The target is a YCII-related domain-containing protein from the Terrabacteria group.

Target sequence: MKYLLIMHMNPTVWESLTEEERNAIMSGHGPFMDAIRESGEFIGTTALADPSNSAVVRVRDGAPVVTDGPYLEAKEYLGGYYLVDVESRERALELAAMIPDAKVDGLGIEVRPVMFSAGTEM

Starting nanobody, numbered sequentially along its chain: EVQLVESGGGLVQPGRSLTLSCAASGFDIRGFLMGWYRQAPGKQRELVAAILSDYTKYADSVKGRFTISRDNAKNSIYLQMNSLRPEDTALYYCAARALFYGGVLYWGQGTQVTVSS

Predicted complex (target, then binder):
Amino acid sequence: MKYLLIMHMNPTVWESLTEEERNAIMSGHGPFMDAIRESGEFIGTTALADPSNSAVVRVRDGAPVVTDGPYLEAKEYLGGYYLVDVESRERALELAAMIPDAKVDGLGIEVRPVMFSAGTEM
Amino acid sequence: EVQLVESGGGLVQPGRSLTLSCAASGFDIRGFLMGWYRQAPGKQRELVAAILSDYTKYADSVKGRFTISRDNAKNSIYLQMNSLRPEDTALYYCAARALFYGGVLYWGQGTQVTVSS
Repeated sequence: MKYLLIMHMNPTVWESLTEEERNAIMSGHGPFMDAIRESGEFIGTTALADPSNSAVVRVRDGAPVVTDGPYLEAKEYLGGYYLVDVESRERALELAAMIPDAKVDGLGIEVRPVMFSAGTEM
Repeated sequence: EVQLVESGGGLVQPGRSLTLSCAASGFDIRGFLMGWYRQAPGKQRELVAAILSDYTKYADSVKGRFTISRDNAKNSIYLQMNSLRPEDTALYYCAARALFYGGVLYWGQGTQVTVSS
């Protein structure tokens, strides 16, 4: 069963942390990745650039209109995700709890089942 | 506090080898994209090699001659530079980029490699 484990970033929470706390969170992803690669549950991971690097494209009167910035003006944004293949939803939740972000007040991991996946990246 | 400390640079003759080392403190290198960059006089800084877990990437100009590696127990990365050429002369920097949090980027001070007869 495939799940996305989604890291949401809250800039206010992030800025409230010490440099040591931020470094511990960033560093904790290494051991997590090693563990799920060893268990055979890891499929892939994607990290996204800061939303200030985003643009939104819409088509108006048959022409593209591009505006800089993220799609939503929200306090939290998509930072990245892990794609995992696990035996159960319970196991997906267990993996999410191992991600450093899940242990930080004000941050969290969204666990979303994958309905369909296809492409050349696999 | 975060530090990246490079060592192992020097003056060598063409065709010889050097090993660069970078010791990291203040963070665990396993959670970072670690790399070696170089800057020759009058040129822009360029990526030489990068490593994340078992994945490596090399600049075309160094493929087959240079090898990046890591030692997680020592929290260090290395660059084995074989078959050195005069055009490899540069200031070599260790760098660390966080994966998920805006790509925080740390730099070392650099170590000089000079290849000349």

Nothing was measured at the bench; all structures and effects on binding are a model's predictions.

## Candidate 1

The combination F32->T, L99->D and Y101->L underperformed the starting design in silico. Binder Y101 had hydrogen-bonded to target H29 and D101 while lying against M9, W14, I25 and M26. Leucine cannot make those bonds, and it settled near target M7 in a shifted pose. The new aspartate approached target D101, probably adding repulsion.

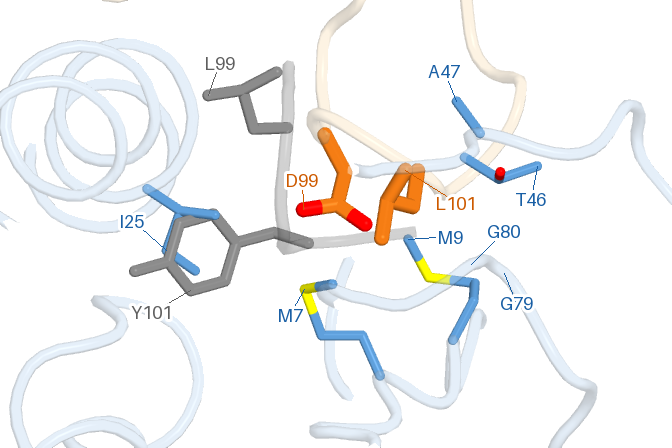
Y101->L and L99->D near target M7, M9 and A47, with the old binder overlaid on the new pose (old side chains gray, new orange, target blue). Here and below, any dashes link polar atoms that lie close in one sampled model; the discussion ignores those that don't recur across predictions.

## Candidate 2

G26->N, D28->G and F100->L were predicted to be severely damaging. In the parent, still the starting design, positions 26 and 28 made backbone hydrogen bonds with target N23 and S27, and F100 rested among target M7, H29, A47 and Y82. The candidate could not be placed reliably, so the cause remained unclear.

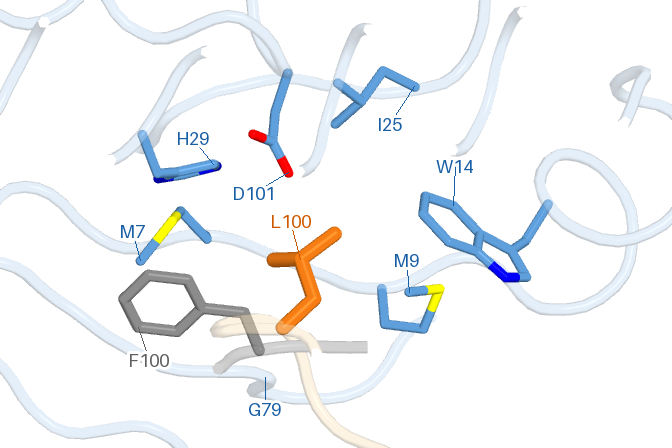
F100->L with target M7, W14 and H29.

## Candidate 3

With G26->I, S53->T and D54->R, predicted affinity was essentially unchanged, and the parent stayed. Target R37 lost a hydrogen bond and a salt bridge and now faced another arginine. New nonpolar contacts, from binder T53 to target M33 and binder L99 to target A47, may have compensated.

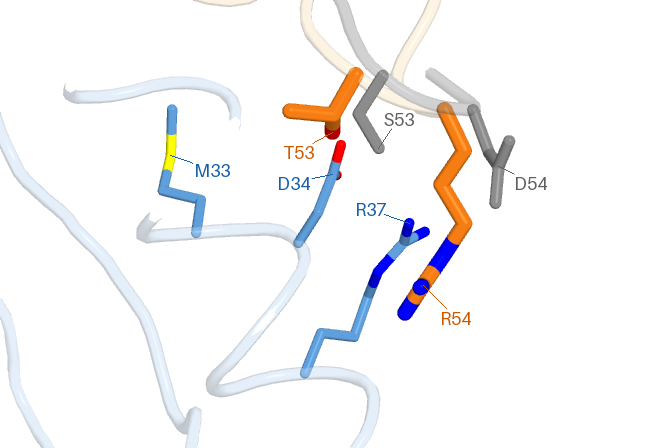
S53->T and D54->R beside target M33, D34 and R37.

## Candidate 4

R97->L and L105->E were predicted to be advantageous, and this candidate became the parent. Neither CDR3 position had engaged the target consistently. Now E105 formed a salt bridge with target R22 and leaned on M26, which L97 only grazed. The charge pair plausibly helped offset the loss of backbone hydrogen bonds at binder positions 26 and 28, although neither substitution was tested alone.

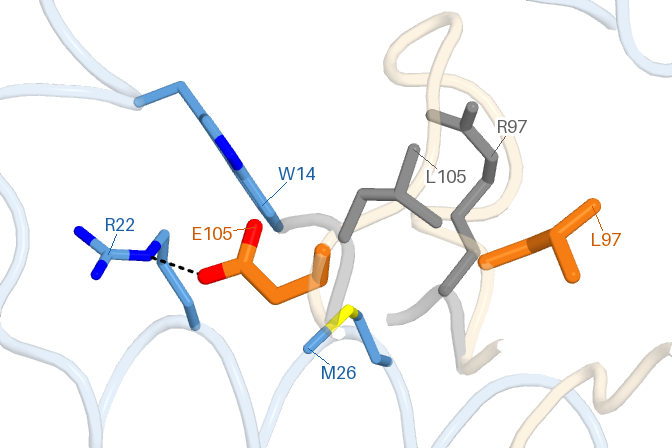
L105->E and R97->L near target W14, R22 and M26, with the old binder overlaid on the new pose.

## Candidate 5

The candidate carrying F32->Y, L52->A and L97->P was predicted to bind much more weakly. Y32 gained a hydrogen bond to target N23, but alanine no longer reached target M33 as L52 had. Proline made no lasting contact and may have distorted the base of CDR3.

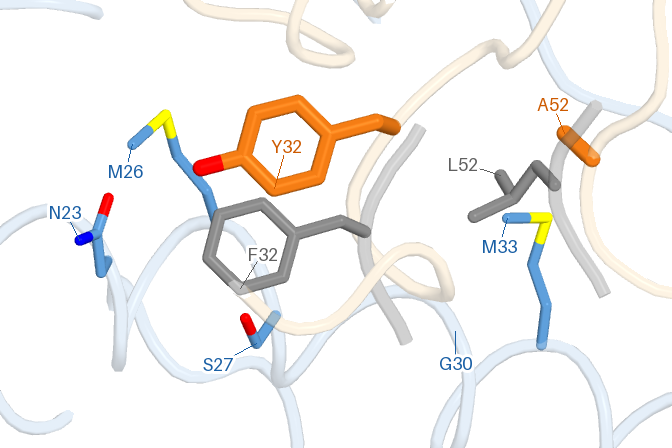
F32->Y and L52->A with target N23, M26 and M33.

## Candidate 6

Predicted affinity was lower after G31->E, S53->W and E105->L. The binder gave up a backbone hydrogen bond with target G30, a hydrogen bond to D34 and the salt bridge with R22. The tryptophan's contacts with target G30 and M33 apparently did not repay these polar losses.

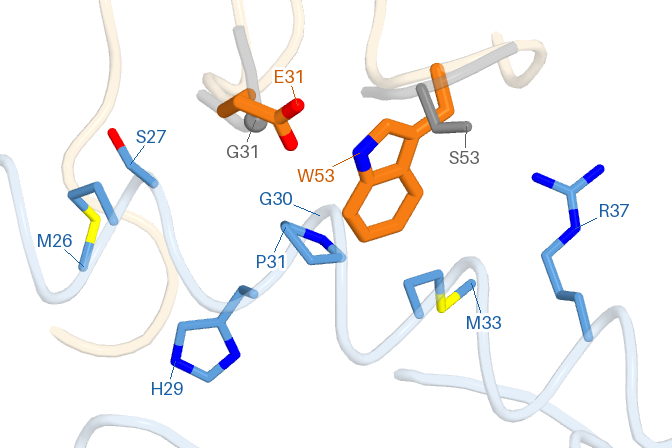
S53->W and G31->E near target S27, G30 and M33.

## Candidate 7

Together, L97->I, Y101->R and G102->L underperformed in silico. R101 formed a salt bridge with target D101 but lost the tyrosine's contact with M9. L102 reached target M9 and P11 but lacked glycine's backbone hydrogen bond with target D50, which may depend on a conformation that glycine adopts more easily.

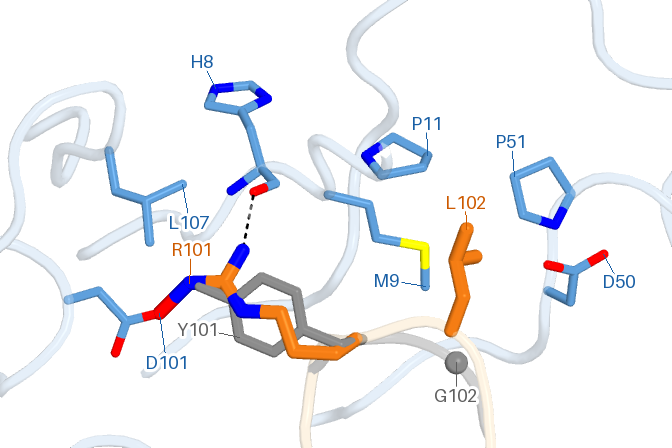
Y101->R and G102->L among target H8, M9, D50 and D101.

## Candidate 8

L52->T, D54->E and E105->L gave a far lower predicted affinity. The parent residues had engaged target M33, R37 and R22, respectively. No dependable pose emerged, so it is only an inference that disturbing a hydrophobic contact and both charge pairs at once was too costly.

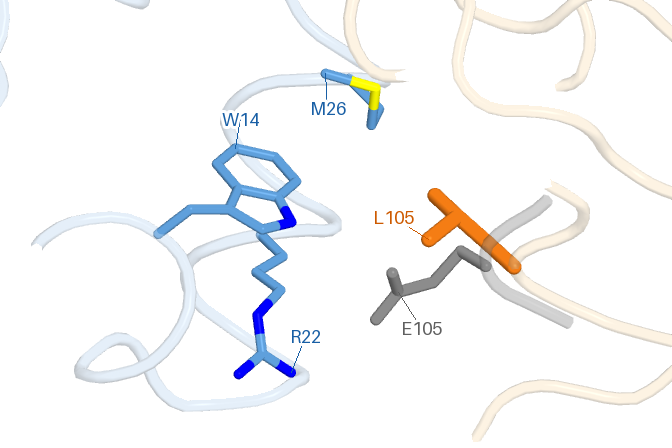
E105->L with target W14, R22 and M26.

## Candidate 9

With F32->I, L99->F and F100->S, the binder was predicted to bind much more tightly, and all three were carried forward. F99 took over target M7 and Y82 from F100, kept H29 and A47, and added T45 and T46. The small S100 hydrogen-bonded to target D101, while binder Y101 exchanged that partner for target E15. Moving the ring one position probably fitted the loop better to this surface, though a contribution from I32 could not be excluded.

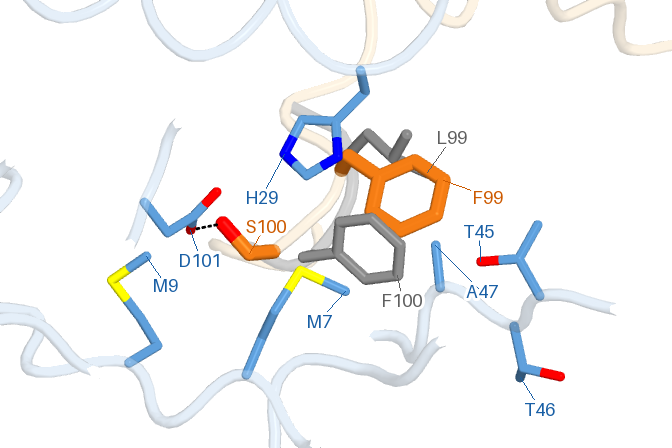
F100->S and L99->F among target M7, H29, T45, A47 and D101.

## Candidate 10

The pair L52->F and A98->P underperformed the new parent by a wide margin in silico. F52 spread over target H29, G30 and M33, but the pose moved, position 98 lost target W14, and binder S100 lost its bond to target D101. Either the larger ring or proline's constrained backbone could have displaced the binder.

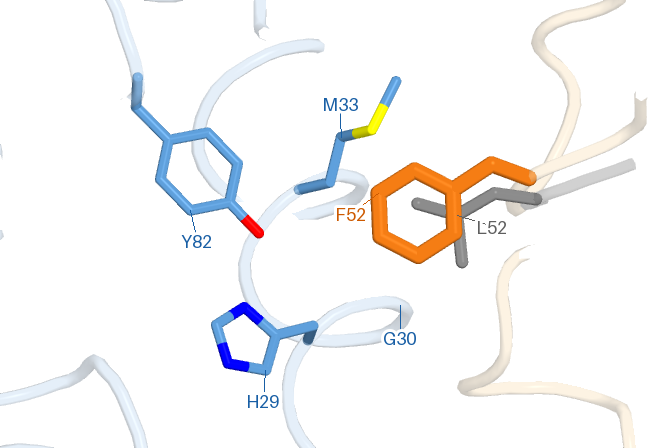
L52->F beside target H29, G30, M33 and Y82.

## Candidate 11

G26->I and Y55->K were predicted to be tolerated, with no gain, and were not kept. Binder G26 had only brushed the target. Lysine preserved contact with target M33 and R37, despite sharing the arginine's charge, but lost the tyrosine's hydrogen bond and its reach to target F42. Those interactions therefore seemed dispensable.

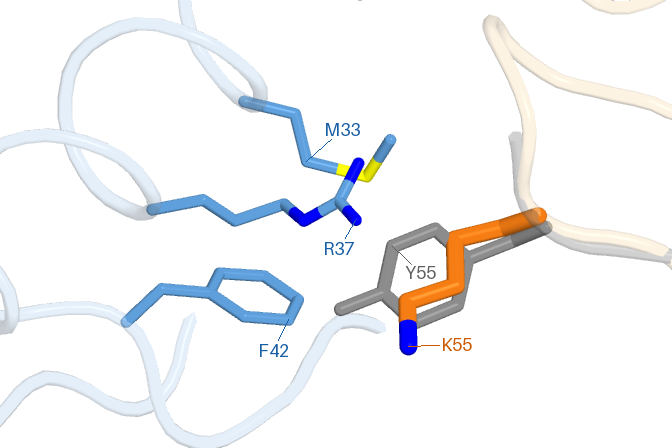
Y55->K with target M33, R37 and F42.

## Candidate 12

G26->A and S53->N left predicted affinity about level, so the parent was retained. A26 stayed clear of the target. Asparagine kept serine's hydrogen bond to target D34 and traded the one to R37 for one to the G30 backbone, apparently an even exchange.

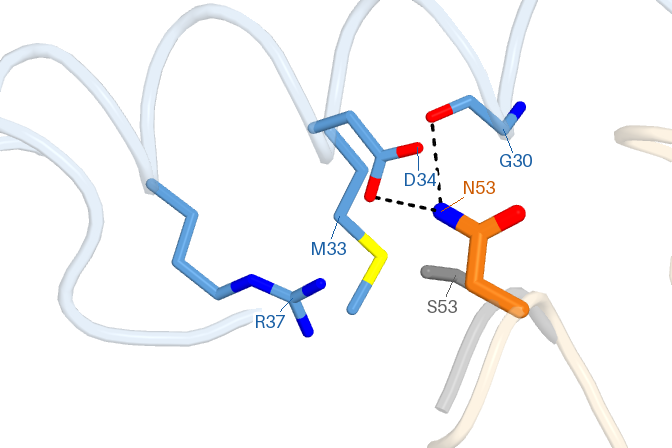
S53->N near target G30, D34 and R37.

## Candidate 13

The set F27->Y, I32->F and Y55->L outperformed the parent in silico and was adopted. Both new CDR1 rings lay against target N23, and binder V2 gained a backbone hydrogen bond to target E19. Leucine covered target M33, R37 and F42 as tyrosine had, without the hydrogen bond. Fuller coverage of the helix around target N23 may explain the gain.

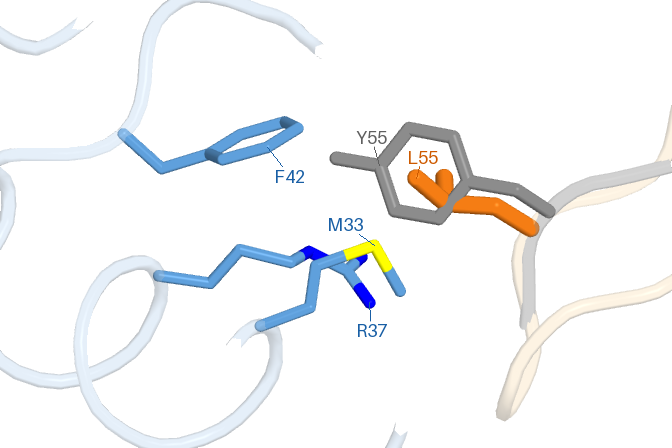
Y55->L beside target M33, R37 and F42.

## Candidate 14

Y27->F, F32->Y and F99->L were predicted to be damaging. Position 27 let go of target N23, and leucine fell short of target T45, T46 and Y82, which F99 had reached. As in candidate 5, a hydrogen bond from binder Y32 to target N23 seemed insufficient to offset losses elsewhere.

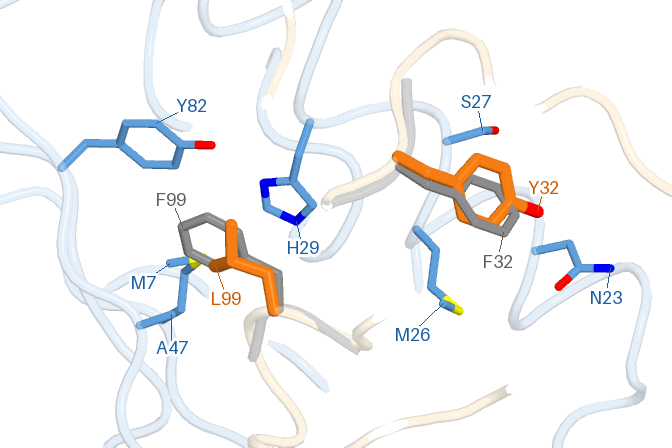
F99->L and F32->Y with target M7, N23, H29 and Y82.

## Candidate 15

After F99->M, S100->R and G102->K, the binder was predicted to bind far more weakly. Of the ring's target partners, methionine retained only H29, and K102 lost the backbone bond with target D50. R100 formed a salt bridge with target D101, but as in candidate 7, pairing that charge did not rescue the design.

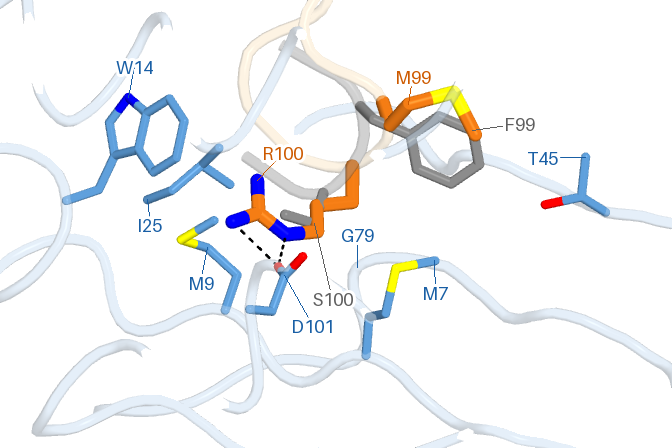
F99->M and S100->R among target M7, M9, W14 and D101.

## Candidate 16

Predicted affinity was much lower with Y27->I, S100->Y and Y101->F, and the parent stood. Y100 lost serine's bond to target D101 and lay against M7, H29 and A47, perhaps competing with binder F99. Lacking a hydroxyl, F101 could not hydrogen-bond to target E15, and I27 only skimmed target N23.

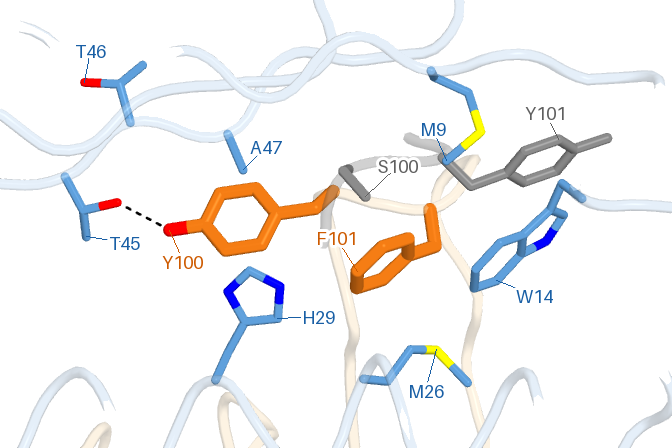
S100->Y and Y101->F near target M9, W14, H29 and T45.

## What the predictions favor

Candidate 13 was the best design overall, with a confidently modelled interface and a far higher predicted affinity than the start. It carried F27->Y, Y55->L, R97->L, L99->F, F100->S and L105->E, with position 32 back at phenylalanine.

Final sequence: EVQLVESGGGLVQPGRSLTLSCAASGYDIRGFLMGWYRQAPGKQRELVAAILSDLTKYADSVKGRFTISRDNAKNSIYLQMNSLRPEDTALYYCAALAFSYGGVEYWGQGTQVTVSS

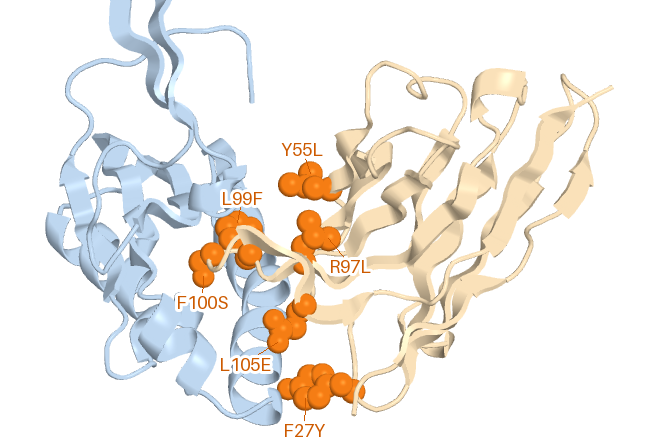
The final complex, with the target pale blue, the binder pale orange and side chains that differ from the start as orange spheres.

Because substitutions came in groups, preferences at single positions are inferences. In CDR3, the predictions favor phenylalanine at 99 against target M7, H29 and Y82, followed by a small polar residue at 100 facing target D101. They also favor tyrosine at 101 spanning target W14 and E15, glycine at 102 for the backbone bond with target D50, and glutamate at 105 opposite target R22.

Along the target helix, they favor aromatic rings at binder 27 and 32 near target N23, and leucine at binder 52 against target M33. Binder positions 26 and 55 were more permissive, and 53 accepted several small polar side chains. The changes to avoid, each seen only in underperforming candidates, were proline at 97 or 98, a bulky residue at 100 beside F99, arginine aimed at target D101, and any replacement of binder L52, Y101, G102 or E105.